Interviewer: The target is a fimbrial biogenesis chaperone from Enterobacterales, or possibly one domain of it: MASQLSFRREGNVLIAENPTPYWLTFSRLHVGASEMDKAQLRLMVPPKGQRQYRLPEGATGKVSWQLIDEDGWDTPFKHQNL

The starting nanobody, numbered sequentially along the chain, is: QVQLVESGGGSVQAGGSLRLSCAASGSDFGIDLMGWYRQAPGKQRELVAAIDSVGVTSYADFVKGRFTISRDNAKNTVYLQMNSLKPEDTAVYYCKAIILDDGPPIRLYQYWGQGTQVTVSS

This is the structural model for those sequences.
Amino acid sequence: MASQLSFRREGNVLIAENPTPYWLTFSRLHVGASEMDKAQLRLMVPPKGQRQYRLPEGATGKVSWQLIDEDGWDTPFKHQNL
Amino acid sequence: QVQLVESGGGSVQAGGSLRLSCAASGSDFGIDLMGWYRQAPGKQRELVAAIDSVGVTSYADFVKGRFTISRDNAKNTVYLQMNSLKPEDTAVYYCKAIILDDGPPIRLYQYWGQGTQVTVSS
């Protein structure tokens, strides 16, 4: 189910796309070595929707992430080529 | 300690309207997600609607445009306007709040209200 979360990049904007019926919370999100700012991670990805995150300049590489499950535990890291 | 106080429940005839309110107190920080769940006798508790800190909303499919969630950030209060009520909407309605804490790992705290009864008669 969490594996249906996908990403696309438009310039310095990373777009998370959530096809699930659940509000999704990242515990970690990064592109290559560029860790996403913690303040932005307070923005959940809404059900059947998307959320945009601003990347630091020069961010390159795969997107990697962990979610918080309903028990408060980090899910395994996943990654995707952008 | 965050406390959630619900109001606005009651009895109404089918086709009628009710407005639920839920006020959150005890937090110096904004609440990241507020929402409503309901539980009818013999059924599992189910999401009705939620709204995040920037006003993005979600609704369960059974709502079909009949309910509207809104929030007043200055009062830390969420509202559920319930229109065109049906007997199958009869349930205890619970307010829920989610607060995210900083850090890796980010921590998620959940708070629930005591519930308010909504009864819709035909």
């Amino acid at each position: 189910m969490a594996s249906q979360l996908s990403f696309r990049r438009e310039g310095n904007v990373l777009i998370a796309e959530n096809p699930t019926p659940y509000w999704l919370t990242f515990s970690r999100l990064h592109v290559g070595a560029s860790e996403m700012d913690k303040a932005q991670l307070r923005l959940m990805v809404p059900p059947k929707g998307q959320r945009q995150y601003r990347l630091p300049e020069g961010a390159t590489g795969k997107v990697s992430w962990q979610l918080i499950d309903e028990d408060g535990w980090d899910t395994p890291f996943k990654h995707q080529n952008l | 300690q965050v406390q959630l106080v619900e109001s606005g429940g009651g009895s109404v005839q089918a086709g009628g309207s009710l407005r639920l309110s839920c006020a959150a107190s005890g937090s110096d920080f904004g609440i990241d997600l507020m929402g409503w769940y309901r539980q009818a006798p013999g059924k599992q508790r189910e999401l009705v609607a939620a709204i995040d800190s920037v006003g993005v909303t979600s609704y369960a499919d059974f709502v079909k445009g009949r309910f509207t969630i809104s929030r007043d950030n200055a009062k830390n209060t969420v509202y559920l306007q319930m229109n065109s009520l049906k007997p199958e909407d009869t349930a205890v309605y619970y307010c829920k709040a989610i607060i995210l804490d900083d850090g890796p790992p980010i921590r998620l705290y959940q708070y629930w209200g005591q519930g308010t009864q909504v009864t819709v008669s035909s």

All structures and effects here are computed predictions, with no experimental confirmation.

What happens with D102N and P105K in the binder's CDR3?

Designer: This variant is predicted to bind better and becomes the parent sequence. N102 gives up the salt bridge to the target's R42 but still rests against it. K105 pairs with the target's D74, where proline had no lasting contact, and binder I106 now reaches K38. The new charge pair may help, though neither substitution is isolated.

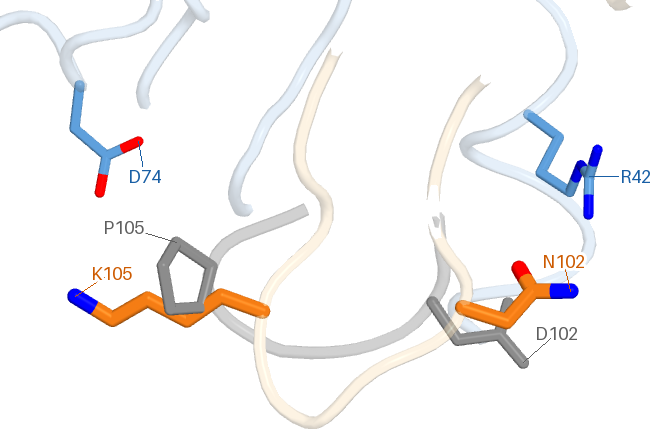
D102N and P105K beside target R42 and D74, with old side chains gray, new ones orange and target residues blue. These views use one predicted model apiece and draw its polar contacts as dashes; the discussion ignores those that don't recur across predictions.

Interviewer: What about I98M, L100W, P104R and I106P, also in CDR3?

Designer: Predicted affinity decreases. M98 sits closer to target M44, and W100 spreads onto F26, S27 and I68 but lacks leucine's backbone hydrogen bond to R42. R104 loses the backbone bond to K38, P106 trades K38, L41 and I68 for S27, and the K105 salt bridge disappears. The broader tryptophan contact apparently cannot offset these losses.

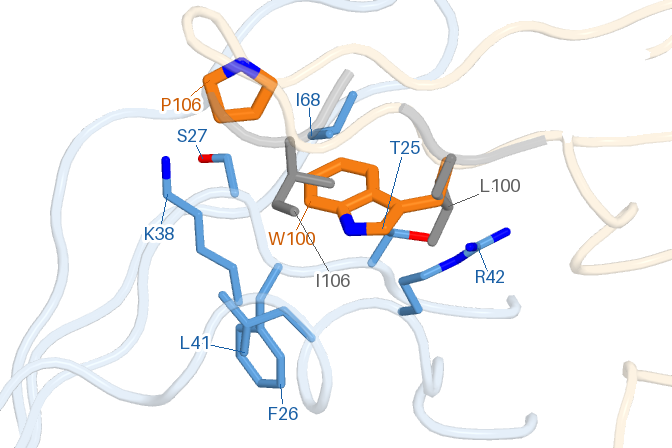
L100W and I106P among target T25, F26, S27, K38, L41, R42 and I68.

Interviewer: And V56T in CDR2, with I99V, D101E and P104D in CDR3?

Designer: The model predicts better binding, so all four join the parent sequence. T56 lies against target W23 and P46 just as valine did, while positions 99 and 101 still make no steady contact. The backbone hydrogen bond at 104 moves from target K38 to R28, and N102 leaves R42. An acid near R28 could be favorable, but the contacts don't single out a cause.

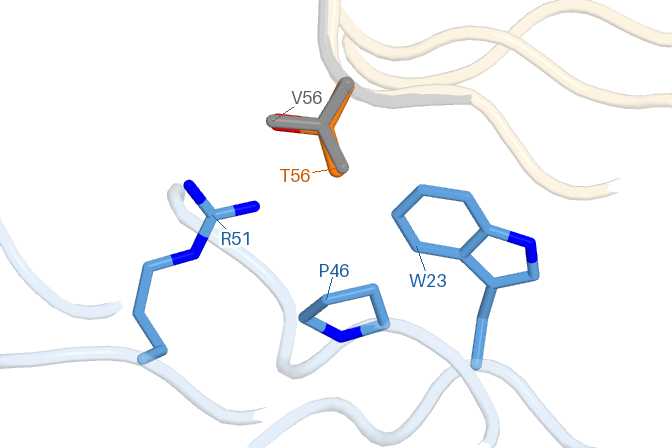
V56T near target W23, P46 and R51.

Interviewer: How does R107L in CDR3 fare?

Designer: Predicted affinity is about the same, and the parent sequence stays. Arginine had no steady partner, and leucine only grazes target I68. Binder D104 gains a backbone bond to K38 and K105 settles against S27 and R28, without evident benefit.

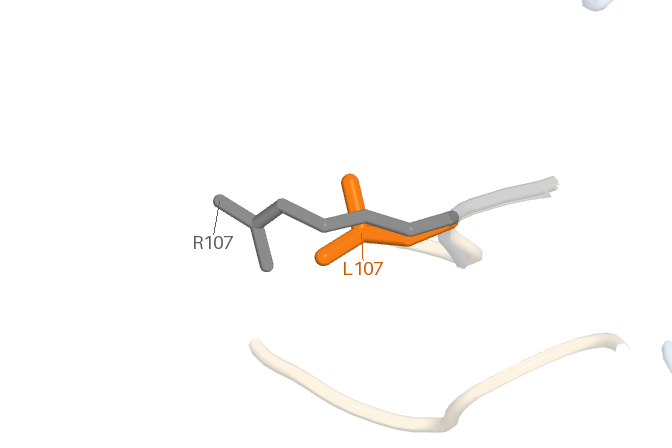
R107L, with no target residue close enough to show.

Interviewer: What does G103R do in that loop?

Designer: It makes no real difference to predicted binding and isn't kept. Glycine brushed target K38, and arginine finds no stable partner. Elsewhere, binder T56 hydrogen-bonds to R51 and binder D61 pairs with K48, yet the outcome holds level.

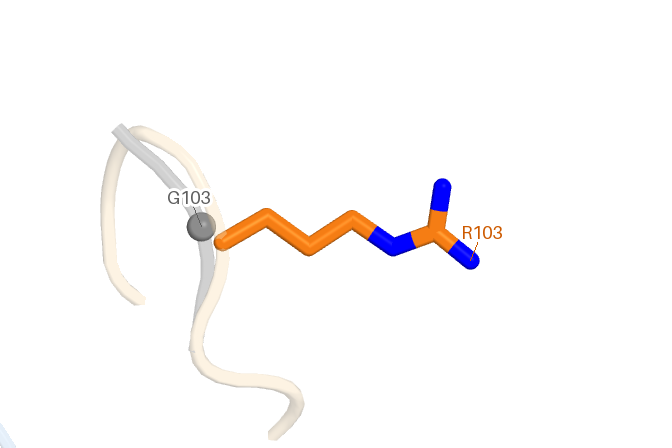
G103R, with no target residue within drawing range.

Interviewer: Suppose we combine L33D in CDR1, S58G in CDR2, and I106K and L108I in CDR3.

Designer: That variant is predicted to bind far worse. The model cannot place it reliably, so only the old contacts are informative. L33 covered target W23 and M44, S58 hydrogen-bonded to W23 and touched P47, I106 lay against K38, L41 and I68, and L108 met I68. Putting charges on two largely hydrophobic patches while removing the serine hydroxyl is plausibly costly.

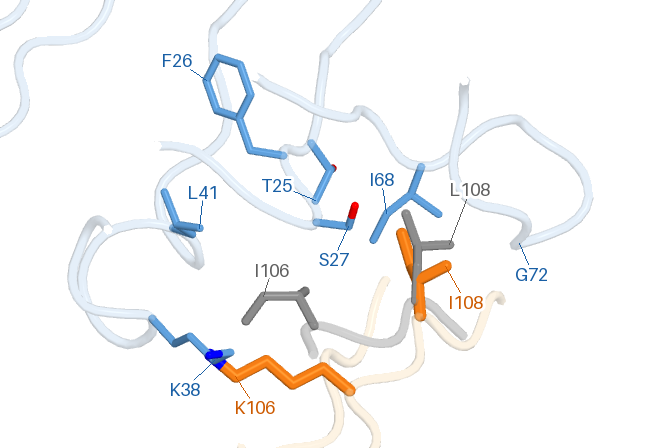
I106K and L108I laid onto the earlier design's pose, near target T25, F26, S27, K38, L41, I68 and G72.

Interviewer: And L33F in CDR1 with V54D in CDR2?

Designer: Binding is predicted to be worse. F33 keeps leucine's partners, target W23 and M44. D54 stays against L43 and adds a salt bridge to R51, while binder D52 and I98 gain contacts around L43 and M44. These gains don't explain the decline. The ring may fit less well, or the acid may be uncomfortable beside L43.

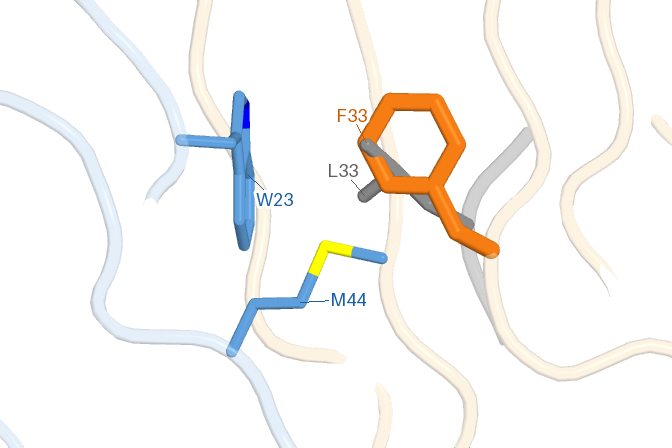
L33F against target W23 and M44.

Interviewer: What comes of I98R and L108Y in CDR3?

Designer: The pair lowers predicted affinity. Isoleucine only skimmed target M44, whereas R98 leans on it and hydrogen-bonds to T25. Y108 keeps I68 and adds T25 and a hydrogen bond to the D69 backbone. Again, the contacts alone don't account for the result, though burying polar groups can cost more than their new bonds return.

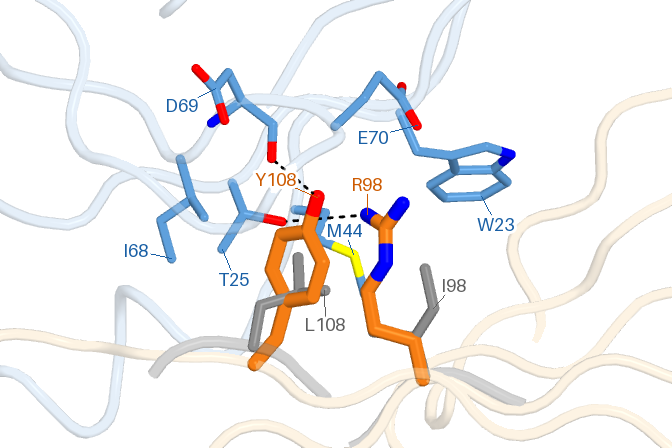
L108Y and I98R near target W23, T25, M44, I68, D69 and E70.

Interviewer: How about D32Q and L33G in CDR1, V54Y in CDR2 and K105R in CDR3?

Designer: Predicted affinity decreases sharply. Q32 touches target M44 but loses the R42 salt bridge, R105 loses the one to D74, and G33 hardly reaches W23 or M44. Y54 stays on L43. Binder T56 leaves W23 and P46, and S58 loses its hydrogen bond, while framework Y37 and L47 meet target P21. This suggests the binder shifts as its hold on W23 loosens.

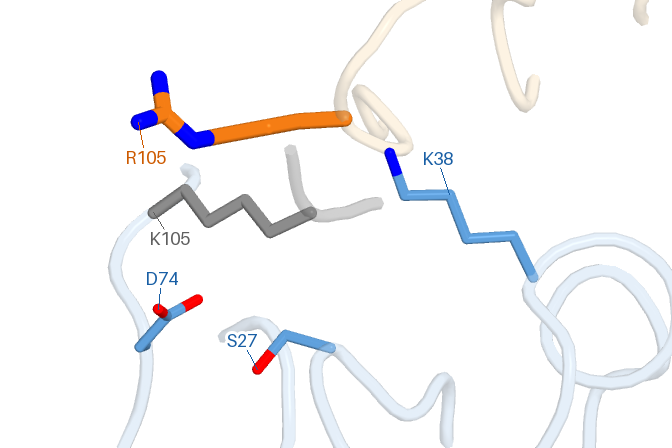
K105R near target S27, K38 and D74.

Interviewer: What is the effect of I98V, N102F, G103E and I106V in CDR3?

Designer: Predicted binding is essentially unchanged, so the parent sequence stands. V98 moves against target M44, F102 extends from K38 onto L41 and R42, and E103 makes a backbone bond to K38. V106 keeps I68 but exchanges K38 and L41 for S27, and K105 loses its D74 salt bridge. Gains and losses may cancel.

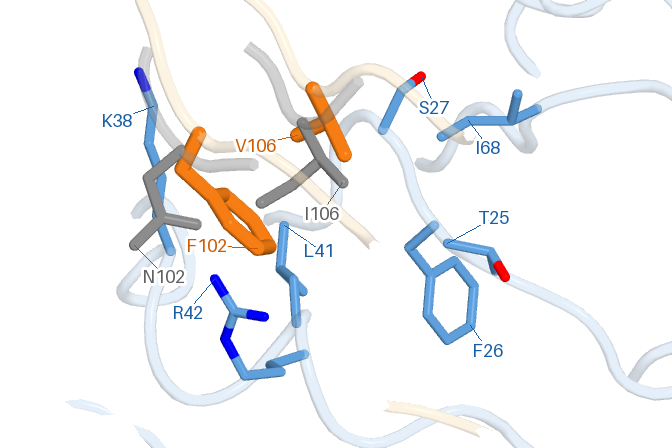
I106V and N102F among target T25, F26, S27, K38, L41, R42 and I68.

Interviewer: And G30P in CDR1?

Designer: Predicted affinity holds about steady, and glycine stays. Its backbone hydrogen bond to target R42 vanishes with proline, so that bond appears dispensable.

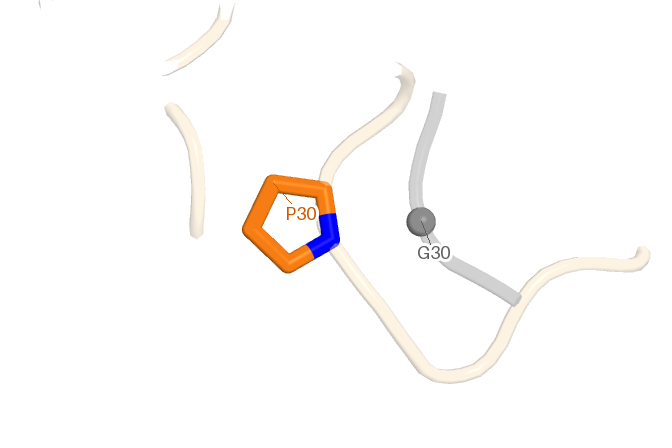
G30P, with no target residue near enough to draw.

Interviewer: What happens with L33W in CDR1, T56V in CDR2, and L100N and D104E in CDR3?

Designer: This combination is predicted to bind much worse. W33 still meets target W23 and M44, but V56 retains only P46. N100 touches R42 while losing T25 and the backbone hydrogen bond, and E104 bonds through its backbone to K38 instead of R28. Replacing either leucine could be responsible, one with something bulky and the other with something polar.

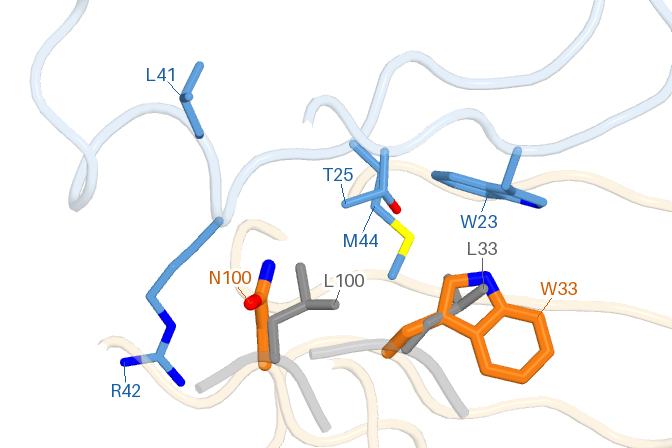
L100N and L33W near target W23, T25, L41, R42 and M44.

Interviewer: What about N102Q alone, in CDR3?

Designer: Predicted affinity increases, and Q102 enters the parent sequence. Asparagine touched only target K38, while glutamine, one methylene longer, also reaches A39 and R42. Binder D104 now forms a salt bridge with R28, and K105 lies against S27 and R28. The extra reach may help seat the whole loop.

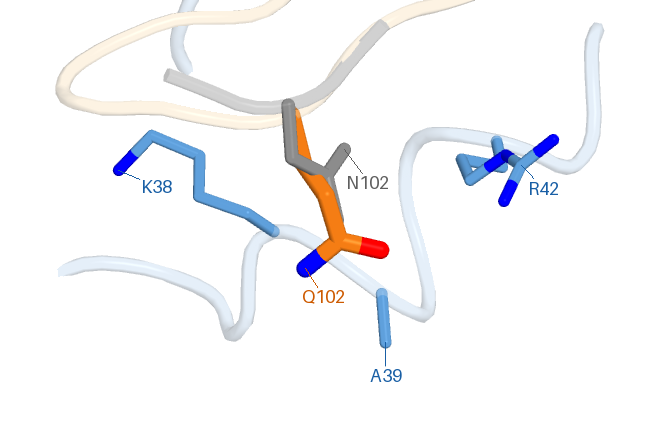
N102Q beside target K38, A39 and R42.

Interviewer: And L100Y, nearby in CDR3?

Designer: It brings a large drop in predicted affinity. Tyrosine keeps leucine's contacts with target T25 and R42, including the backbone bond, and adds L41. However, D104 loses its R28 salt bridge and K105 leaves S27 and R28. The ring may be too large for this spot, which would fit the earlier variant containing tryptophan here.

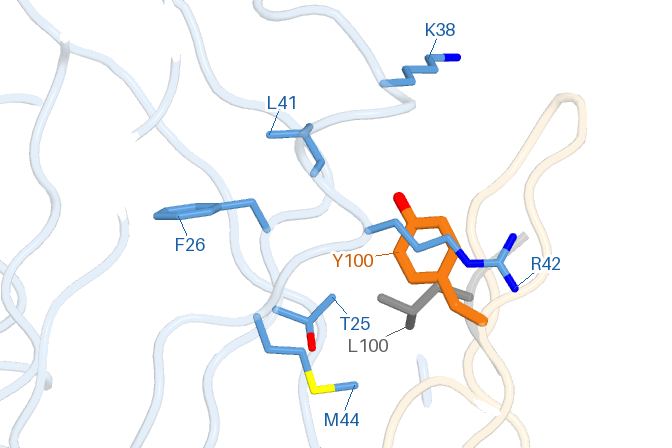
L100Y among target T25, F26, K38, L41, R42 and M44.

Interviewer: How does Q102L compare?

Designer: It is predicted to bind about as well, and glutamine is retained. Leucine touches target K38 and R42 but not A39, suggesting the amide isn't essential. The same D104 and K105 contacts disappear as with L100Y, so their loss alone probably doesn't explain that variant's drop.

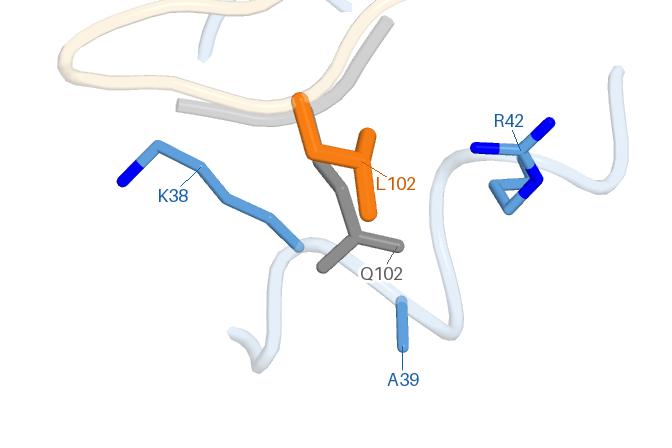
Q102L beside target K38, A39 and R42.

Interviewer: What does D52V in CDR2 do?

Designer: The variant is predicted to bind far worse. Valine still lies against target W23 but cannot form aspartate's salt bridge with R51. Since this is the only substitution, that charge pair looks important.

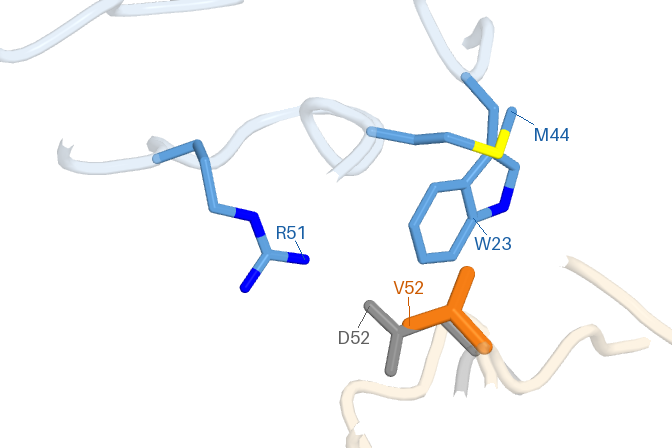
D52V near target W23, M44 and R51.

Interviewer: Which design comes out best overall?

Designer: The parent sequence carrying V56T, I99V, D101E, D102Q, P104D and P105K. It has a confidently modelled interface and is predicted to bind far better than the start: QVQLVESGGGSVQAGGSLRLSCAASGSDFGIDLMGWYRQAPGKQRELVAAIDSVGTTSYADFVKGRFTISRDNAKNTVYLQMNSLKPEDTAVYYCKAIVLEQGDKIRLYQYWGQGTQVTVSS

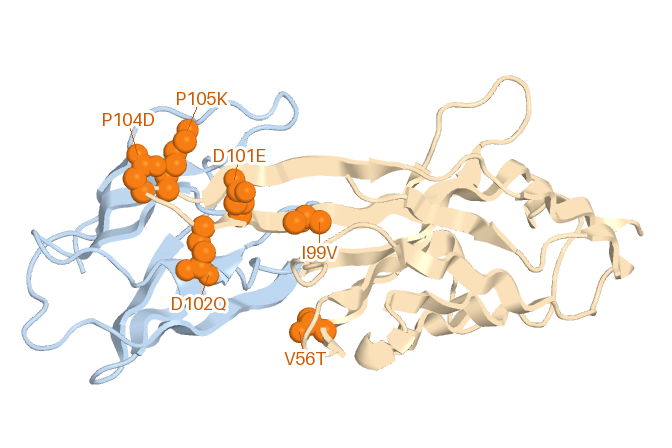
The final complex, with the target pale blue, the binder pale orange and side chains that differ from the start as orange spheres.

Interviewer: So what does this target want from a binder?

Designer: The predictions favor surrounding its W23 with the binder's L33, A50, D52, T56 and S58, with an acid at 52 to pair with target R51. At target R42, they favor leucine at binder position 100, alongside the D32 salt bridge. Single substitutions support D52 and L100 most clearly.

In CDR3, glutamine or leucine suits position 102 against target K38 and R42. The best design also has hydrophobic I106 and L108 on target I68, and D104 and K105 opposite R28 and D74, although those salt bridges can be lost without a predicted penalty. Binder positions 30, 103 and 107 tolerate the changes tried.

The predictions argue against removing the charge at 52 or putting a large ring at 100. Every variant replacing L33 or L108 also fares worse, though always with other substitutions present. Extra contacts alone are no assurance of better predicted binding.